Engineer: What surface does this nanobody cover on its target, a sequence from Micrococcaceae acetone carboxylase that may be a single domain?

Analyst: It covers one face of a helix, the acidic loop leading into it, and the strands alongside. All structures and binding outcomes here are computed predictions, with nothing measured in the lab.

Engineer: The target sequence is: MNLLDMMGSEPAPTICSRKGCRAAATTQLLWNNPRIHTPERRKIWLACDDHVAWLEDYLQSRSLWKETVPMTNEEPA

The starting nanobody is: QVQLVESGGGLVQAGGSLRLSCAASGFISSNAYIAWYRQAPGKEREWVAAIYLRYGSEKYADSVKGRFTISRDNAKNTVYLQMNSLKPEDTAVYYCYVSSHGPYWGQGTQVTVSA

A model of the two together, with the target as the first chain:
């Protein structure tokens, strides 16, 4: 353990990505636009529980979605 | 394409239990997010519970934590919501949502909890 790990546990931008929402994010929406990204690239949007489906409507309907995962900084090791 | 059909709703007395089912027709990705939402008359739809299939992680709204359990039967391609210790405030239409290469919603199943 080091000091950067302790400081890195503070929530930086962990707020839901929906415009106007300030709820804590619980979910990462991993996506990729194959027109401009390599297949391995993963972009991330953040969602609170109430807005996962709302934010995914955009990604899923445009075939950008890759995975929906829990916040990694809360993952048990 | 995936179609979702919810079942298992009904009228139950407070303190009772119901098990909701969401039967999926079609492939659900192992990366999928599966959730239950509910909507009471005159209120906004609210999130209830979710499972992240790849991680096996389950999450619950504070209002249902300890009373509701989400689960999946891979062999039947079906997701469940076990609802115990039901309260009148749990009365709502319950919707199944699956995020797997397209947003999929069920048509909803009514749950009514009488005092």
């Amino acid at each position: 353990m080091n000091l950067l790990d302790m400081m890195g546990s503070e929530p930086a931008p962990t707020i839901c990505s929906r415009k106007g929402c300030r709820a804590a994010a619980t979910t990462q929406l991993l996506w990729n636009n194959p027109r401009i990204h390599t297949p391995e690239r993963r972009k991330i949007w953040l969602a609170c529980d109430d807005h996962v489906a709302w934010l995914e409507d955009y990604l899923q309907s445009r075939s950008l979605w890759k995975e929906t995962v829990p916040m990694t900084n809360e993952e048990p090791a | 394409q995936v179609q979702l059909v919810e079942s298992g709703g009904g009228l139950v007395q407070a303190g009772g239990s119901l098990r909701l089912s969401c039967a999926a027709s079609g492939f659900i990705s192992s990366n999928a997010y599966i959730a239950w939402y509910r909507q009471a008359p005159g209120k906004e739809r609210e999130w209830v519970a979710a499972i992240y299939l790849r991680y096996g992680s389950e999450k619950y709204a504070d209002s249902v934590k300890g009373r509701f359990t989400i689960s999946r039967d891979n062999a039947k391609n079906t997701v469940y919501l076990q609802m115990n210790s039901l309260k009148p405030e749990d009365t709502a239409v319950y919707y199944c949502y699956v995020s797997s290469h397209g947003p999929y919603w069920g048509q909803g199943t009514q749950v009514t909890v009488s005092a």

Numbering runs sequentially along each chain, without an antibody scheme. In the first trial, is predicted binding lower or higher after Tyr52Phe/Tyr97Phe, in CDR2 and CDR3?

Analyst: Lower. In the starting design, Tyr52 hydrogen-bonds to target Thr27 and rests against Val69 and Pro70, while Tyr97 lies on target Ala53 and hydrogen-bonds to Glu56. The variant has no reliable pose. Phenylalanine lacks the hydroxyl, so lost hydrogen bonds are a plausible cause, though either swap could be responsible.

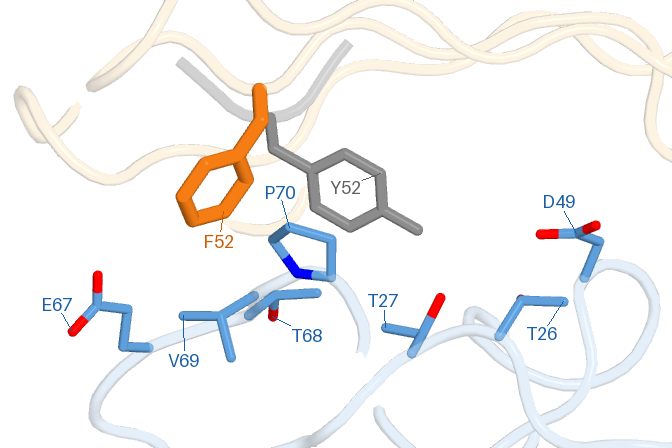
Tyr52Phe is overlaid on the earlier pose near target Thr27, Val69 and Pro70, with the old side chain gray, the new one orange and target residues blue. Here and below, any dashes link polar atoms that lie close in one sampled model; a bond that most other predictions lack is treated as absent in the text.

Engineer: What's the predicted effect of Tyr33Gly, in CDR1?

Analyst: Strongly negative. Tyr33 sits against target Val52 and Thr68, spanning helix and strand. Glycine has no side chain to fill that space, which may be why no dependable pose emerges.

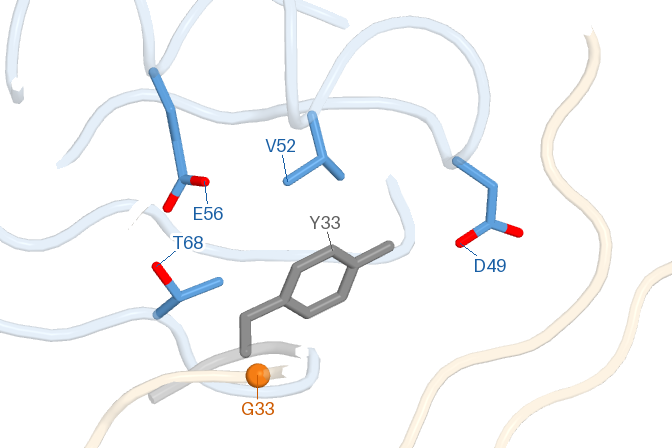
Tyr33Gly is overlaid on the earlier pose near target Val52 and Thr68.

Engineer: Is the variant with Tyr55Trp, in CDR2, predicted to bind more weakly or more strongly than the best design so far?

Analyst: Probably neither; the predictions are roughly equal. Both rings cover target Val69 and Pro70, and binder Lys59 picks up a contact with target Thr26. This nonpolar patch seems to accept either aromatic. The swap is not kept.

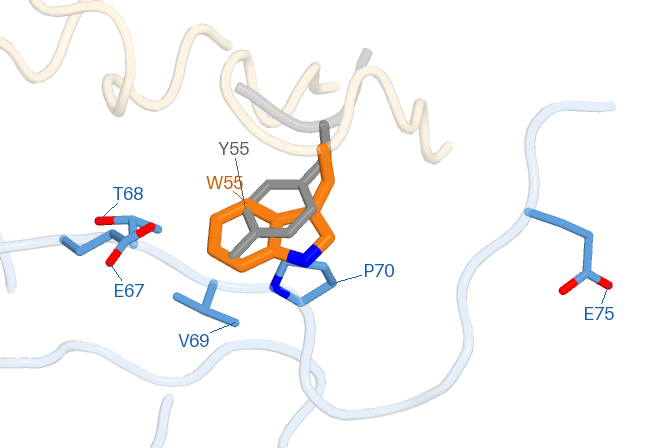
Tyr55Trp is shown beside target Val69 and Pro70.

Engineer: What's Arg54Gly/His101Lys, in CDR2 and CDR3, expected to do to binding?

Analyst: Likely diminish it. Arg54 forms a salt bridge with target Glu67. His101 touches target Trp65 and hydrogen-bonds to Gln60 through its backbone. The variant's placement is uncertain, and losing either the charge pair or the ring contact could account for the drop.

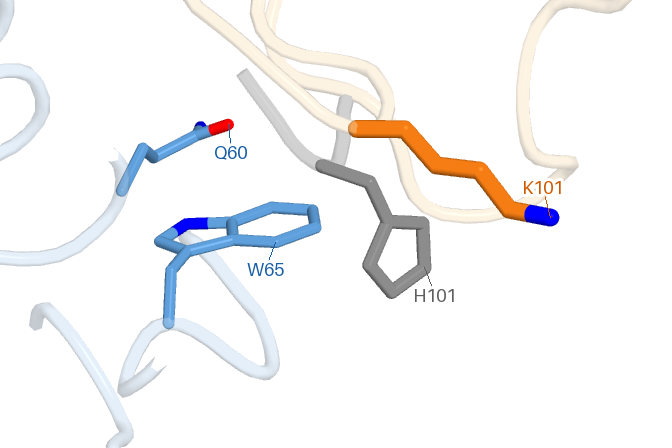
His101Lys is shown near target Gln60 and Trp65.

Engineer: Is Tyr52Lys predicted to be affinity-enhancing, affinity-reducing or affinity-neutral?

Analyst: Sharply affinity-reducing, by prediction, with no trustworthy pose. A flexible, charged chain is probably a poor substitute for a flat ring that both covers target Val69 and Pro70 and hydrogen-bonds to Thr27.

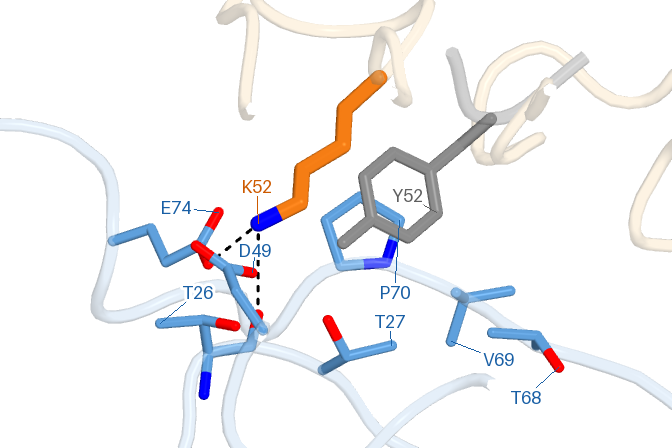
Tyr52Lys is shown among target Thr27, Val69 and Pro70.

Engineer: Is modelled binding lower or higher after Tyr52Arg/Tyr97His?

Analyst: Much lower in the prediction, and the pose is unresolved. Arginine brings charge to the largely nonpolar strand patch, while histidine has less reach than the tyrosine that bonds to target Glu56. This trial cannot separate the two effects.

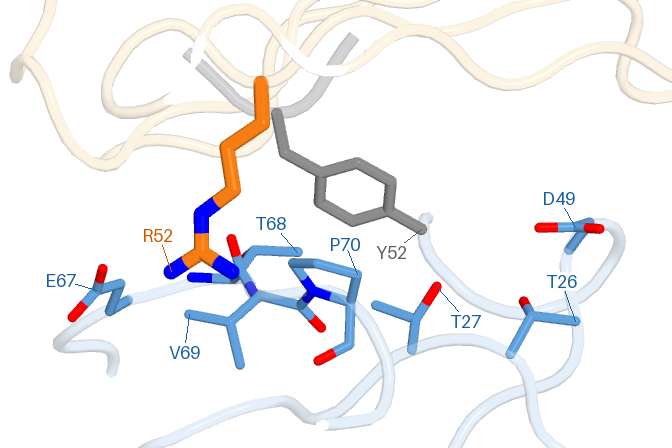
Tyr52Arg is overlaid on the earlier pose near target Thr27, Val69 and Pro70.

Engineer: What's the effect of Tyr104Arg, in CDR3?

Analyst: Strongly positive, as modelled. Tyr104 makes no lasting contact with the target, whereas arginine forms a salt bridge with target Asp57 and lies against Gln60. Its long, positive side chain appears to suit this acidic helix face. Elsewhere, binder Tyr33 gains contact with target Ala53, binder Tyr37 with target Asp50, and binder Lys59 pairs with target Asp49. This becomes the best design so far.

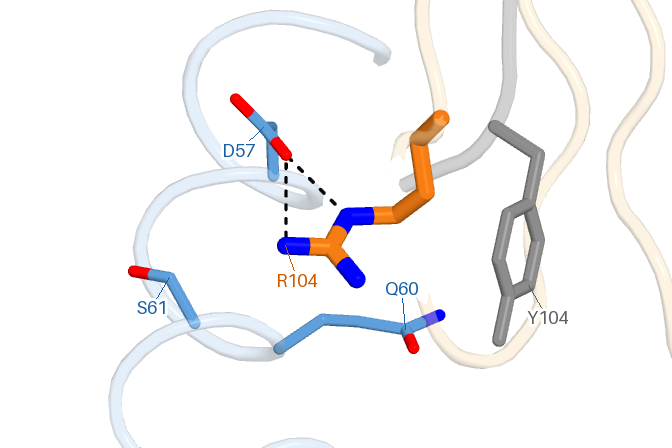
Tyr104Arg is shown beside target Asp57, Gln60 and Ser61.

Engineer: Would the Tyr33Arg/Arg104Tyr variant be expected to bind more weakly or more strongly than that design?

Analyst: Far more weakly, by prediction, and it cannot be placed with confidence. Restoring Tyr104 removes the partner for target Asp57, while Arg33 puts a charge where a ring meets target Val52, Ala53 and Thr68. Both may contribute.

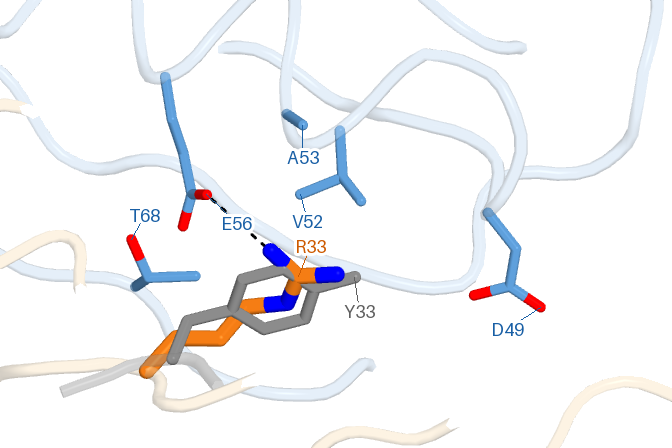
Tyr33Arg is shown near target Val52, Ala53 and Thr68.

Engineer: What's Ser57Pro, in CDR2, likely to do when combined with Arg104Tyr?

Analyst: It is predicted to diminish binding a great deal. In the best design so far, binder Ser57 hydrogen-bonds to target Glu74. Proline has no hydroxyl and restricts the backbone. But the pose is unreliable, and losing Arg104 might explain the drop by itself.

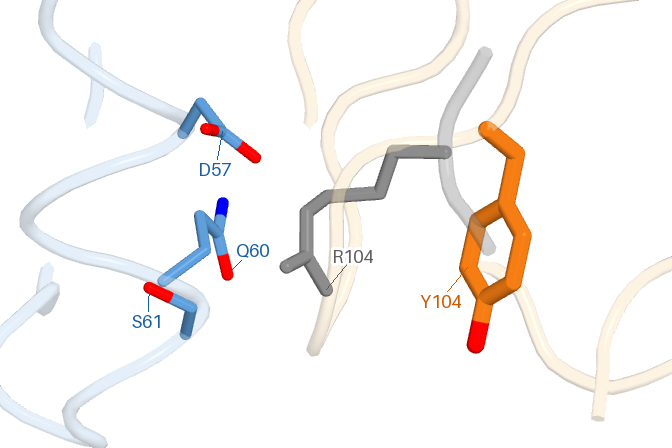
Arg104Tyr is shown near target Asp57, Gln60 and Ser61.

Engineer: How would you categorise Asn31Lys, in CDR1?

Analyst: As strongly affinity-reducing in the prediction. Asn31 only grazes target Trp65, and the lysine variant has no settled pose. So faint a contact does not explain so large a loss.

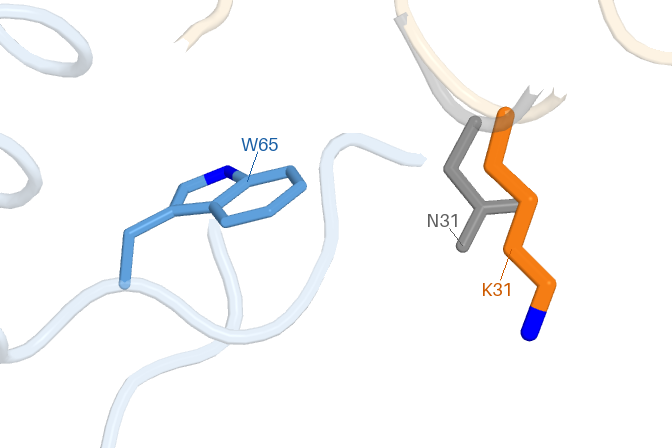
Asn31Lys is overlaid on the earlier pose near target Trp65.

Engineer: Is computed binding lower or higher after Tyr55Lys/Arg104Leu?

Analyst: Predicted to be much lower. Tyr55 now hydrogen-bonds to target Glu67 and contacts Val69, Pro70, Glu75 and Pro76. Lysine lacks its broad ring, and leucine cannot form a salt bridge with target Asp57. No clear pose results, and the swaps' shares are unknown.

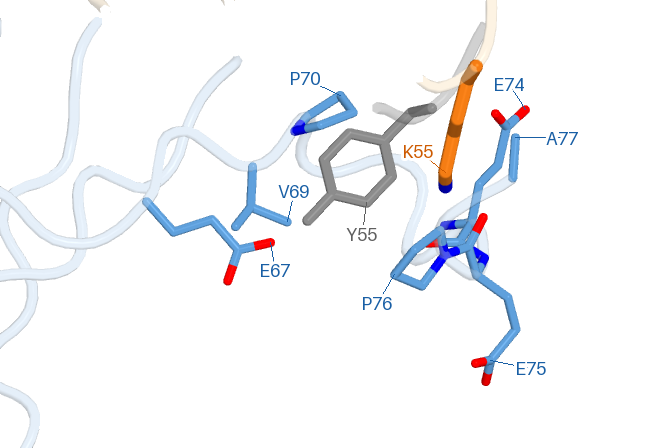
Tyr55Lys is overlaid on the earlier pose near target Glu67, Val69, Pro70 and Glu75.

Engineer: What's the effect of Tyr97His alone?

Analyst: Strongly negative, computationally. Tyr97 hydrogen-bonds to target Glu56 and the backbone of Asp57. Histidine still touches target Ala53 and Glu56 and bonds to Asp57, but loses the Glu56 hydrogen bond. Binder Tyr33 also leaves target Ala53. New contacts, from binder Asn31 to target Glu67 and binder Trp105 to target Asp57, do not compensate. Tyrosine's longer reach probably matters here.

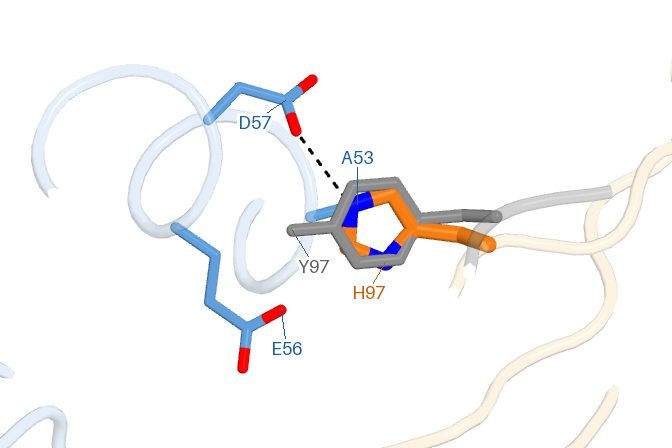
Tyr97His is shown beside target Ala53, Glu56 and Asp57.

Engineer: Is the Tyr55Trp/Ser57Val variant predicted to bind more weakly or more strongly than the best design so far?

Analyst: More strongly, as modelled. Trp55 lies along target Glu67, Thr68, Val69 and Pro70, giving up tyrosine's hydrogen bond and its contacts with Glu75 and Pro76. Val57 trades serine's bond to target Glu74 for contact with Pro70. Nonpolar coverage of the strand seems worth more than those polar links. Tyr55Trp alone looks neutral in the starting design, but that lacks Arg104, so valine cannot take sole credit. Both swaps are carried forward.

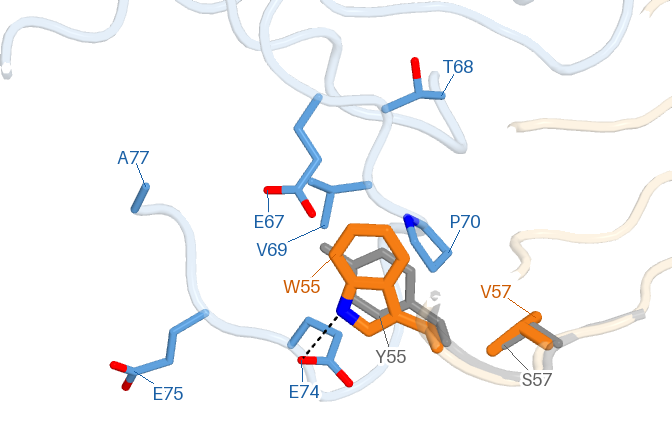
Tyr55Trp/Ser57Val is shown along target Glu67, Thr68, Val69 and Pro70.

Engineer: What's Arg54Gly/Arg104Tyr expected to do to binding?

Analyst: Likely diminish it severely. Neither new residue keeps a stable contact, so the salt bridges to target Glu67 and Asp57 vanish. Binder Lys59 also abandons target Asp49 for the backbone of Thr26. Binder Tyr33 shifts from target Ala53 to Glu56, and binder Trp55 loses target Thr68 while gaining a hydrogen bond to Glu67. The result suggests that the charge pairs matter collectively.

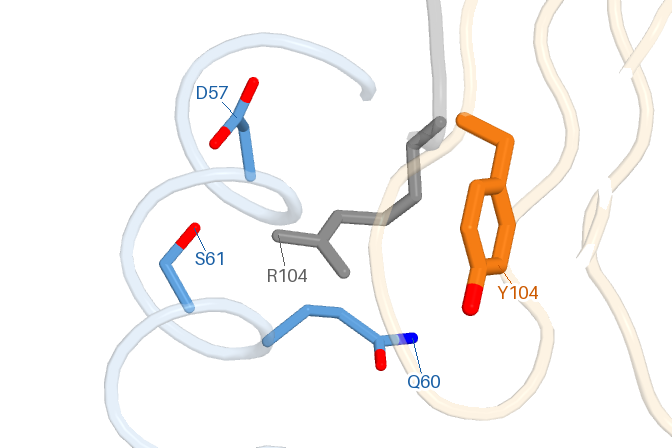
Arg104Tyr is shown beside target Asp57, Gln60 and Ser61.

Engineer: Which category fits Trp55Asn/Lys59Gln, both in CDR2?

Analyst: Affinity-reducing, by a wide predicted margin, with no credible pose. Asparagine is small and polar where tryptophan covers the target strand, and neutral glutamine cannot reproduce the salt bridge to target Asp49. Either loss could be decisive.

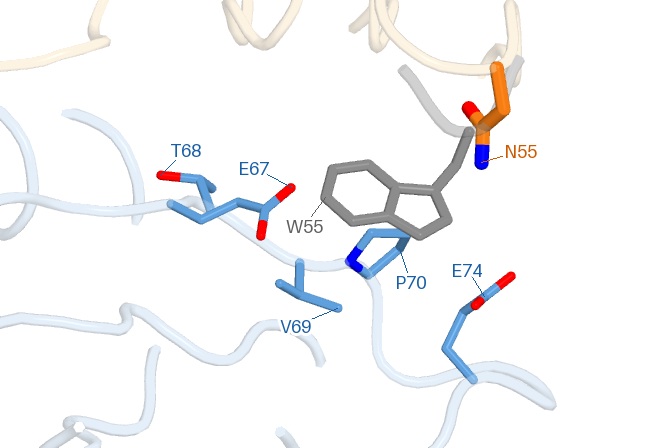
Trp55Asn is overlaid on the earlier pose near target Glu67, Thr68, Val69 and Pro70.

Engineer: Is predicted binding lower or higher after Tyr52Phe/Arg54Trp?

Analyst: Expected to be far lower, and the placement is again uncertain. The swaps remove the hydroxyl that bonds to target Thr27 and the charge that pairs with target Glu67. Aromatic bulk apparently cannot replace both, though neither swap is isolated.

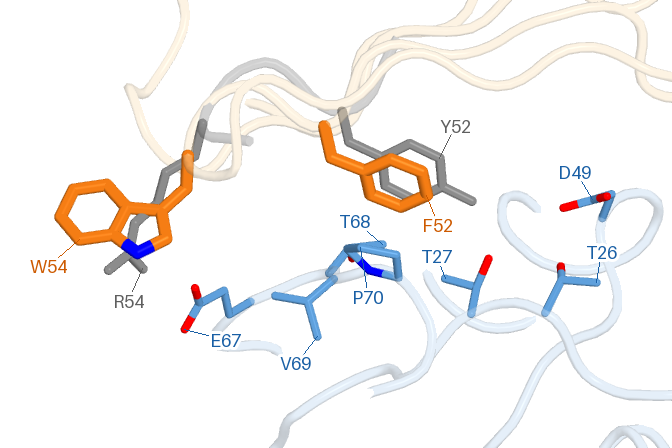
Tyr52Phe/Arg54Trp is shown near target Thr27, Glu67, Val69 and Pro70.

Engineer: What's the effect of Tyr33Phe?

Analyst: Strongly negative in the prediction. Phenylalanine touches target Val52, Ala53 and Thr68 just as tyrosine does. The hydroxyl seems to matter, yet it has no modelled hydrogen bond to the target, so the contacts leave this unexplained.

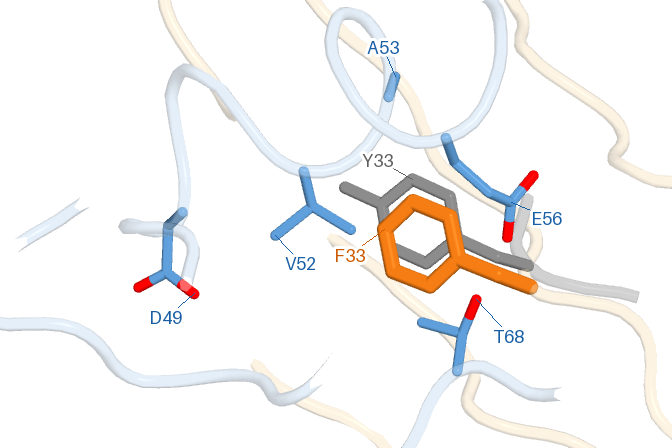
Tyr33Phe is shown beside target Val52, Ala53 and Thr68.

Engineer: Would the Tyr33Leu variant be expected to bind more weakly or more strongly than the best design so far?

Analyst: Much more weakly, according to the prediction. Leucine keeps target Thr68 but loses Val52 and Ala53, and binder Trp55 slips off target Glu67 and Thr68. Shorter reach may contribute, but the phenylalanine result suggests that filling the space is not enough.

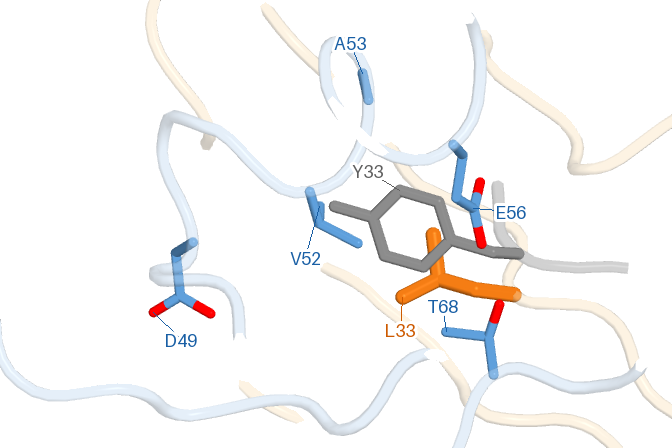
Tyr33Leu is shown near target Val52, Ala53 and Thr68.

Engineer: What's Ser99Leu, in CDR3, predicted to do to binding?

Analyst: Likely diminish it greatly. Ser99 makes only light contact with target Glu56 and Gln60. A larger, nonpolar side chain might crowd this polar spot, but without a reliable pose that remains a guess.

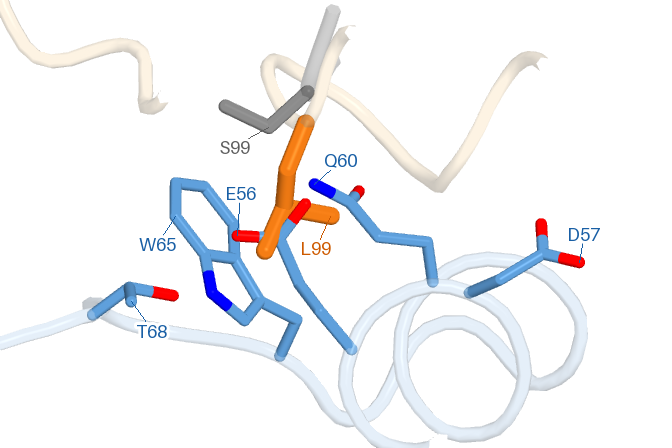
Ser99Leu is overlaid on the earlier pose near target Glu56 and Gln60.

Engineer: Which design is best overall?

Analyst: The one carrying Tyr55Trp/Ser57Val/Tyr104Arg. It has a confidently modelled interface and is predicted to bind far better than the start.

Its sequence is: QVQLVESGGGLVQAGGSLRLSCAASGFISSNAYIAWYRQAPGKEREWVAAIYLRWGVEKYADSVKGRFTISRDNAKNTVYLQMNSLKPEDTAVYYCYVSSHGPRWGQGTQVTVSA

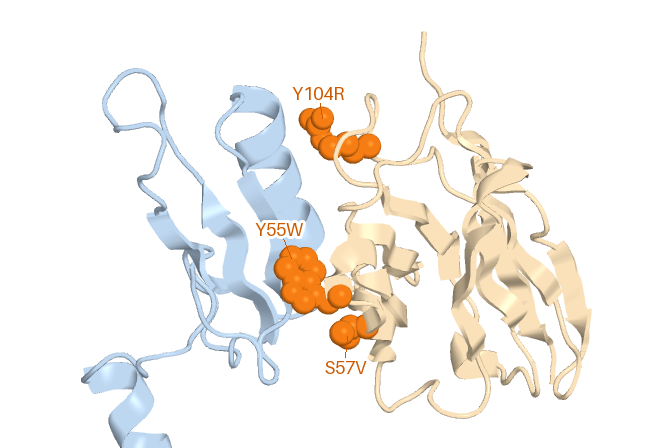
The final complex is shown with the target pale blue, the binder pale orange and the side chains changed by Tyr55Trp/Ser57Val/Tyr104Arg as orange spheres.

Engineer: So what does this target want from a binder?

Analyst: The predictions favor positive side chains facing its acidic residues. The clearest case is binder Arg104 against target Asp57. Binder Arg54 and Lys59 pair with target Glu67 and Asp49, though neither is changed on its own.

They also favor tyrosines at three binder positions: 33, against target Val52, Ala53 and Thr68; 52, bonding to target Thr27; and 97, bonding to target Glu56. Around target Val69 and Pro70, they favor an aromatic at binder position 55, best as tryptophan together with Val57. The binder's framework residues Tyr37, Trp47 and Trp105, never swapped, complete the interface over target Asp49, Asp50 and Ala53.

The predictions argue against shrinking those three tyrosines, removing their hydroxyls or breaking the salt bridges. An acidic target does not reward positive charge everywhere, as lysine at binder positions 31 and 52 shows. Nor does light contact make a position free to change: binder Asn31 and Ser99 are both favored over the larger replacements tried.